# Substitutions in a minibinder against a putative pre-16S rRNA nuclease

The target is a putative pre-16S rRNA nuclease from Candidatus Berkelbacteria.

Target sequence: MRSKSMKILGLDVGQRRIGVAKASDGTVASFGIVESANLSEAIQKIGQICRQEQIEKIVVGLPRYRHTLQADKIHKFALELAKNLAMAVEFVDETLTSKEAERLLAESGLNPKSKKFKEEVDKLSAKMILEQYLNQ

Starting binder sequence: SREERDFRALNLLIEFADAVFELIERYPDGESERRYRRLYSLVRELIAGDRPITPSEIEELMRLVDYFERRFGGLSPELREVIRELREALRRLQ

Predicted complex (target, then binder):
Amino acid sequence: MRSKSMKILGLDVGQRRIGVAKASDGTVASFGIVESANLSEAIQKIGQICRQEQIEKIVVGLPRYRHTLQADKIHKFALELAKNLAMAVEFVDETLTSKEAERLLAESGLNPKSKKFKEEVDKLSAKMILEQYLNQ
Amino acid sequence: SREERDFRALNLLIEFADAVFELIERYPDGESERRYRRLYSLVRELIAGDRPITPSEIEELMRLVDYFERRFGGLSPELREVIRELREALRRLQ
Repeated sequence: MRSKSMKILGLDVGQRRIGVAKASDGTVASFGIVESANLSEAIQKIGQICRQEQIEKIVVGLPRYRHTLQADKIHKFALELAKNLAMAVEFVDETLTSKEAERLLAESGLNPKSKKFKEEVDKLSAKMILEQYLNQ
Repeated sequence: SREERDFRALNLLIEFADAVFELIERYPDGESERRYRRLYSLVRELIAGDRPITPSEIEELMRLVDYFERRFGGLSPELREVIRELREALRRLQ
């Protein structure tokens, strides 16, 4: 019998889409991509995933460069997510997860400029963020 | 909707500003630094605010986009593509 573990959602909040990964029962897996037309829709979609997958905590990757505008966006998004979903949201310092994901996917046969490749990078990055959180 | 158009414009502004910052780190000059500080201040305020981008802000942002295209557009095809999308997004707000 496998030991019960907390169900955690990992998010790679990108400029165009959000990569999603899930940790459950001792495993971490890429889960999907969220695209949204506005902040409210993004929160609703993440909330729906959290309910469907019985998520107890959300982990968000935050870039090392705190002065970047993307980091400011991610920070604001995470605060709104925590508030609107009444869930614990924690940050993981992600330094090179997107570049590492690209390197690992380089042999995939996908066109690196394609939307599909970029989505796979984002999903793998979200998985790496969760793995980092769990190994700390 | 207007909210959706503002959201898209803001995301493109963030992408644009961060790309410009990286180019300034590689090719620094005082004028680009001054204009980047203004761009950064505007976009940071828009991130923090929960409001539409004003017409005067759109005009100033378009002038900043024009400057950085002239300065860095020849150095970065990636920046040129972001600028193309950003101009369209800002135009839709006017």

All structures and binding changes here are a model's predictions for each variant, not measurements.

## E15I

Problem: Could you say whether E15I, in binder helix 1, is favourable for binding?

Solution: It is predicted to be neutral. E15 touches target Q15 and forms a salt bridge with target R16. Isoleucine keeps only the Q15 contact, suggesting that this bridge is dispensable. The starting design remains the current lead.

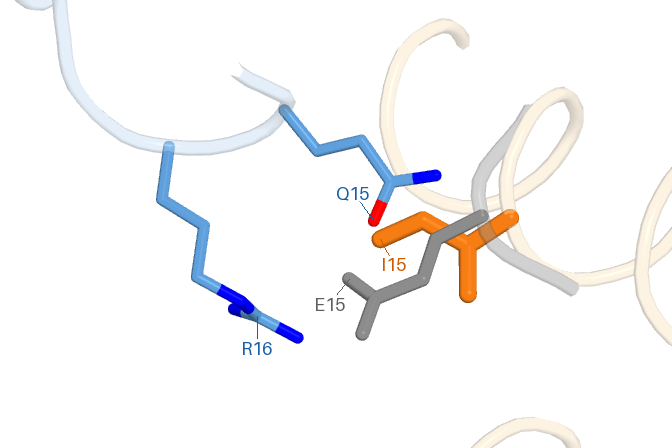
E15I beside target Q15 and R16, with the old side chain gray, the new one orange and target residues blue. Dashes in these pictures mark polar contacts in a single prediction; the description keeps to bonds found in a majority of the models.

## D18Q

Problem: If D18Q, in helix 1, were the only difference from the current lead, would binding stay the same?

Solution: No, predicted binding decreases. D18 rests against target T68 and L69 and hydrogen-bonds to the backbone of L69 and Q70. Glutamine, longer and uncharged, holds no lasting contact. Binder N11 and I14 gain contacts with target Q15, apparently without compensating.

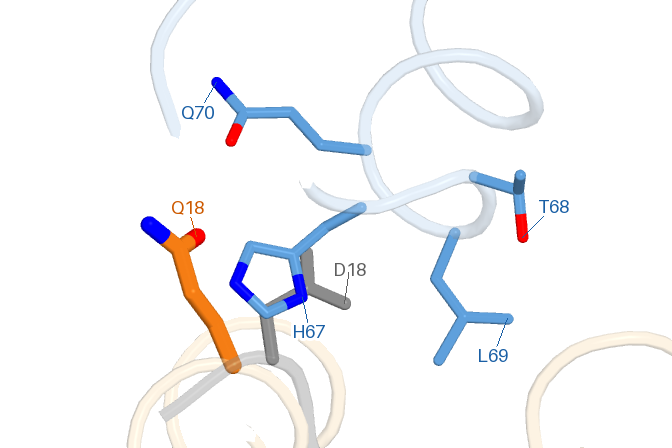
D18Q with target H67, T68, L69 and Q70.

## E3F

Problem: Would the E3F mutant be a stronger or weaker candidate?

Solution: Weaker, the model predicts. Early in helix 1, phenylalanine trades glutamate's contact with target N38 for L39 and K76. The binder shifts, and its D18 loses both packing and a backbone hydrogen bond with target L69, which may outweigh the new contacts.

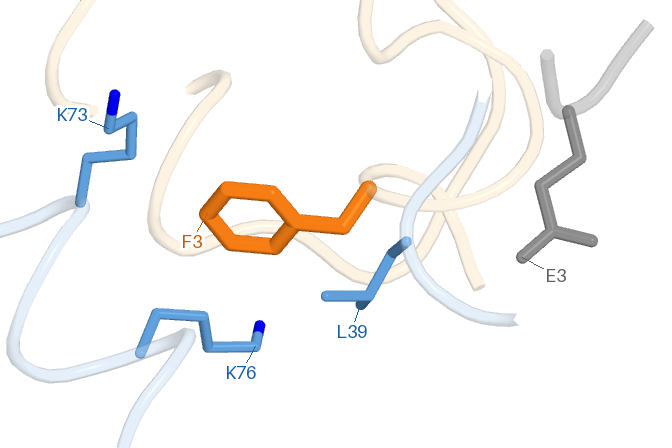
E3F near target L39, K73 and K76, with the old binder laid onto the new pose.

## S41A

Problem: Is S41A, in helix 2, a favourable substitution?

Solution: It is computed to be neither favourable nor harmful. Neither serine nor alanine consistently reaches the target, which probably explains the indifference.

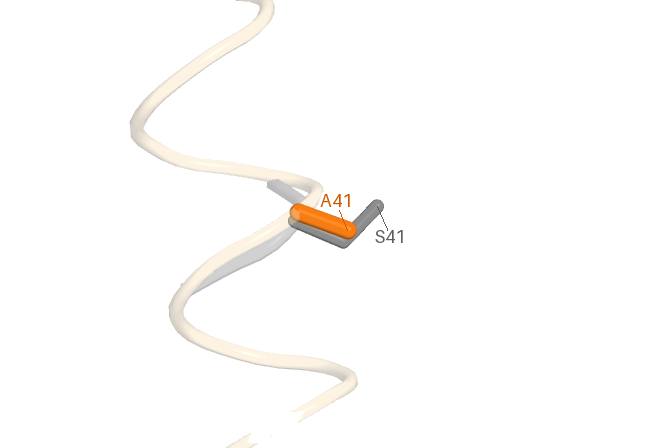
S41A, with no target residue close enough to be drawn.

## I14A

Problem: With I14A as the only change, would binding remain the same?

Solution: No, it is predicted to fall sharply. From helix 1, I14 nestles against target L69, Q70 and K73. With alanine, the model cannot place the binder reliably, suggesting that a methyl group is too small to replace this hydrophobic anchor.

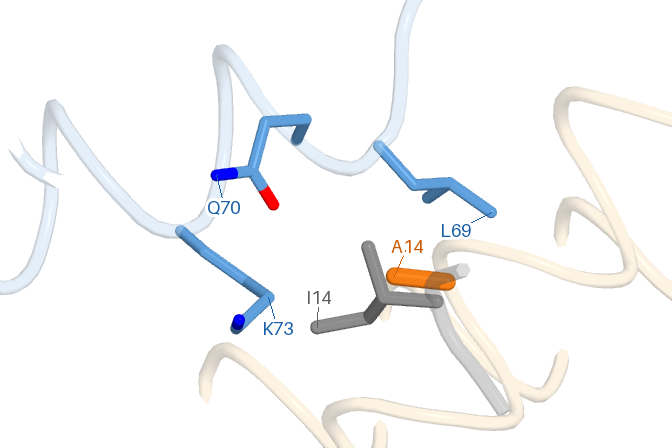
I14A with target L69, Q70 and K73.

## E15W

Problem: Would E15W make a stronger or weaker binder?

Solution: Weaker, by prediction. Tryptophan keeps the contact with target Q15 and loses the bridge to R16. Isoleucine does the same without penalty, so the contacts do not explain the drop, though the ring's bulk might.

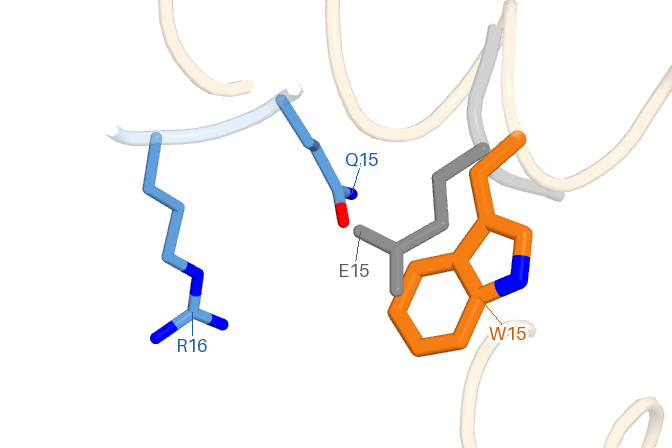
E15W beside target Q15 and R16.

## R44P

Problem: Could you say whether R44P, in helix 2, favours binding?

Solution: No, it is predicted to be very unfavourable. R44 only grazes target L69 and D72, yet the mutant has no dependable bound arrangement. Proline lacks a backbone amide hydrogen and probably disrupts the helix carrying binder Y40, V43 and I47 against target L69.

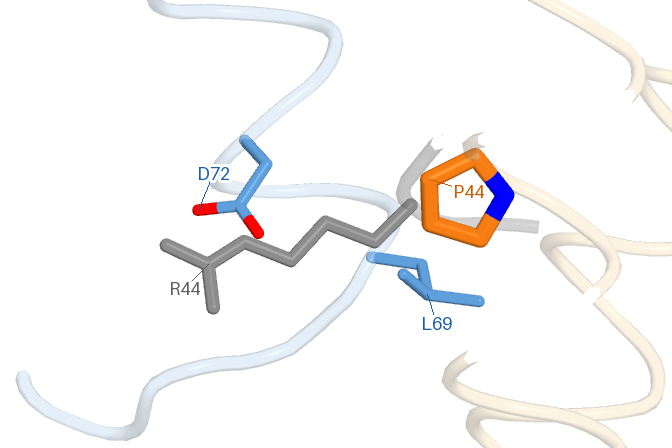
R44P near target L69 and D72.

## Y40M

Problem: If only Y40M were changed, would binding stay the same?

Solution: Yes, modelled binding is about the same. In helix 2, Y40 lies against target H67 and L69. Methionine keeps only H67, while binder R44 settles against target L69, perhaps making up the difference.

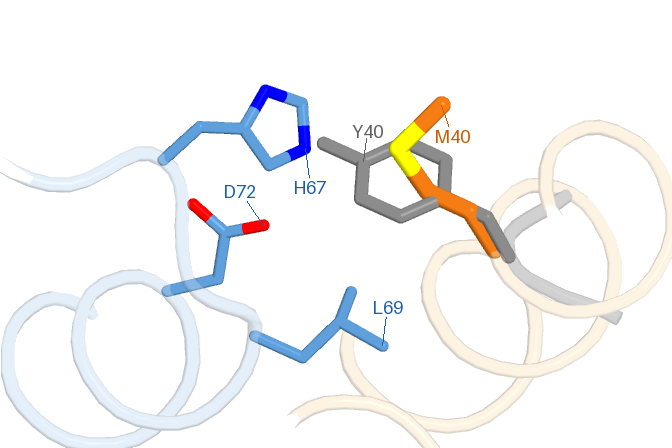
Y40M with target H67, L69 and D72.

## E85N

Problem: Is the E85N mutant a stronger or weaker candidate?

Solution: It is expected to be weaker. E85, in helix 4, forms a salt bridge with target R16, whereas asparagine makes no stable contact. Losing the charge pair seems to cost more than binder F21 gains by meeting target R66.

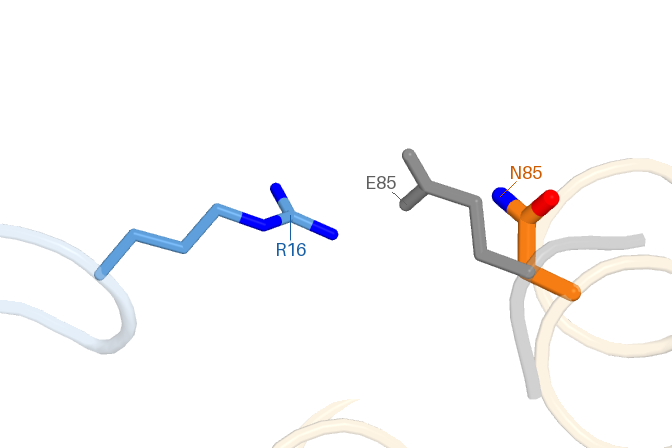
E85N beside target R16.

## F7E

Problem: Is F7E, in helix 1, favourable for binding?

Solution: No, the prediction is unfavourable. F7 covers target A37, N38 and L39, while glutamate reaches only N38. A charged side chain probably suits the nonpolar A37 and L39 poorly.

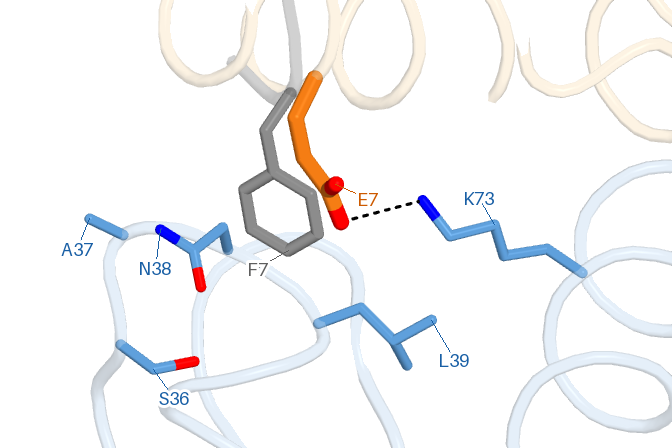
F7E with target S36, A37, N38, L39 and K73.

## F7Y

Problem: If F7Y were the only difference, would binding remain the same?

Solution: No, predicted binding increases. Tyrosine keeps an aromatic ring against target A37, N38 and L39, and these unchanged contacts do not reveal why its hydroxyl helps. This mutant becomes the current lead.

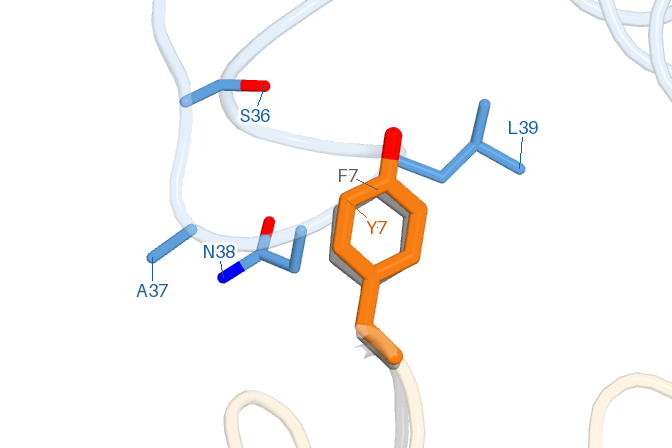
F7Y with target S36, A37, N38 and L39.

## R44H

Problem: Would adding R44H give a stronger or weaker candidate?

Solution: Neither, as it is modelled to be roughly equivalent. In the current lead, R44 forms a salt bridge with target D72. Histidine merely brushes target L69 and D72, and binder I47 loses contact with target K76. These interactions appear to add little, and the lead keeps R44.

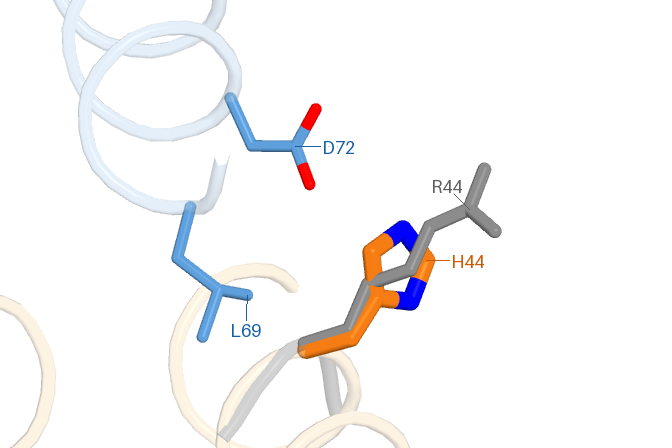
R44H near target L69 and D72.

## D18N

Problem: Could you say whether D18N is a favourable substitution?

Solution: No, it is computed to be strongly unfavourable. Asparagine gives up the backbone hydrogen bonds to target L69 and Q70 and the packing against L69, scarcely reaching Q70. Since it is about the size of aspartate, the charged carboxylate, a good acceptor for backbone amides, is probably what matters.

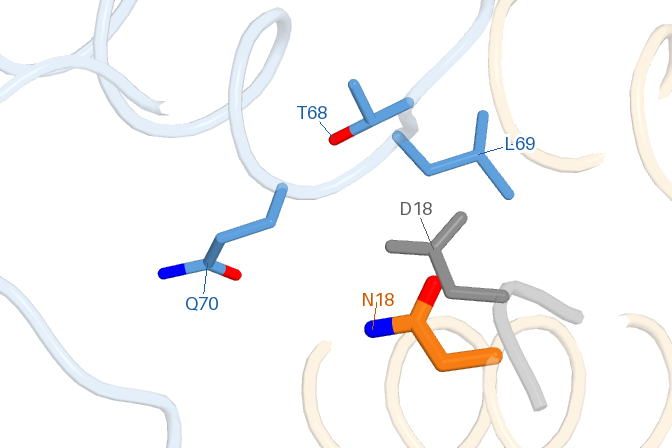
D18N with target T68, L69 and Q70.

## A48F

Problem: If A48F, in helix 2, were the only change to the current lead, would binding stay the same?

Solution: No, it is predicted to increase. Alanine hardly reaches target K76, while phenylalanine lies against both D72 and K76. The ring plausibly extends the interface over the carbon portions of these charged side chains. The current lead now carries F7Y and A48F.

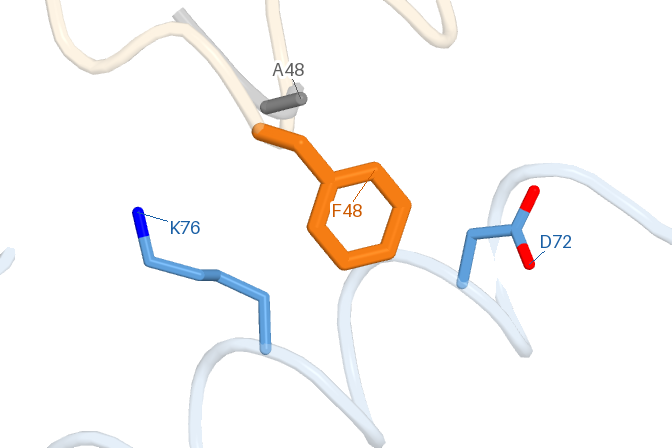
A48F beside target D72 and K76.

## E15N

Problem: Would the E15N mutant be stronger or weaker?

Solution: Weaker, in the model. Asparagine hydrogen-bonds to target Q15, replacing glutamate's packing there and its bridge to R16. Binder E85 also loses its bridge to target R16, a further loss that may explain why this substitution fares worse than E15I.

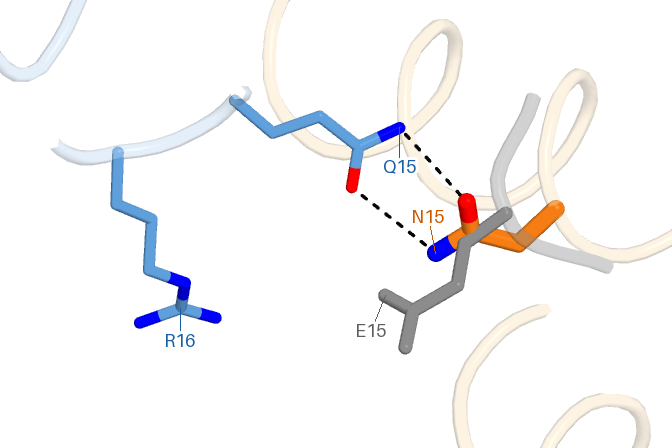
E15N beside target Q15 and R16.

## E4D

Problem: Is E4D, early in helix 1, favourable for binding?

Solution: Yes, it is predicted to be favourable. Aspartate keeps the contact with target A37 and adds a hydrogen bond to N38, while binder E3 gains one to target S40. The shorter side chain may position its carboxylate better against this loop. E4D joins the current lead.

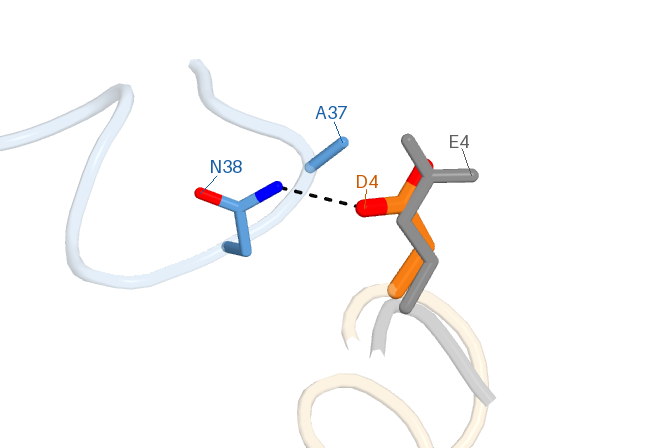
E4D with target A37 and N38.

## E4D, F7Y and A48F together

The best design overall carries these three substitutions. It is predicted to bind far better than the starting design, with a confidently modelled interface.

Final binder sequence: SREDRDYRALNLLIEFADAVFELIERYPDGESERRYRRLYSLVRELIFGDRPITPSEIEELMRLVDYFERRFGGLSPELREVIRELREALRRLQ

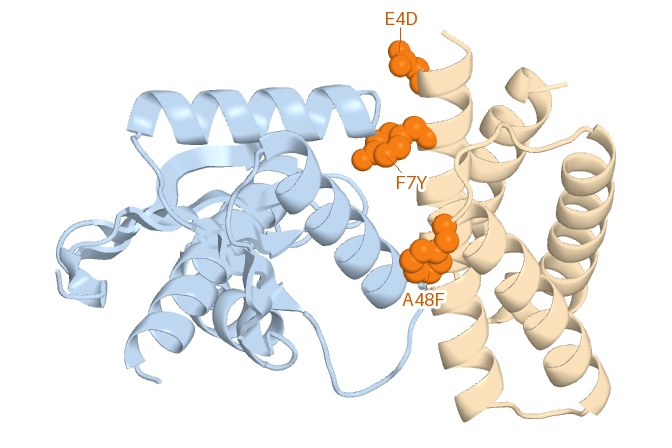
The whole final complex, with the target pale blue, the binder pale orange and side chains that differ from the start as orange spheres.

## What this target wants from a binder

The predictions favour an interface centred on target L69 and Q70, with a substantial hydrophobic side chain at binder position 14 and aspartate at 18 to bond with the target backbone. Against target A37 to L39, they favour aspartate at binder position 4 and an aromatic ring at 7, with tyrosine preferred to phenylalanine. They also favour phenylalanine at binder position 48, against target D72 and K76, and glutamate at 85, paired with target R16.

Some binder positions are more forgiving: the model tolerates isoleucine at 15, methionine at 40, alanine at 41 and histidine at 44. It disfavours phenylalanine at 3, glutamate at 7, tryptophan or asparagine at 15, glutamine at 18 and asparagine at 85. The largest predicted losses come from shrinking I14 to alanine, replacing D18 with asparagine and putting proline at position 44 in helix 2.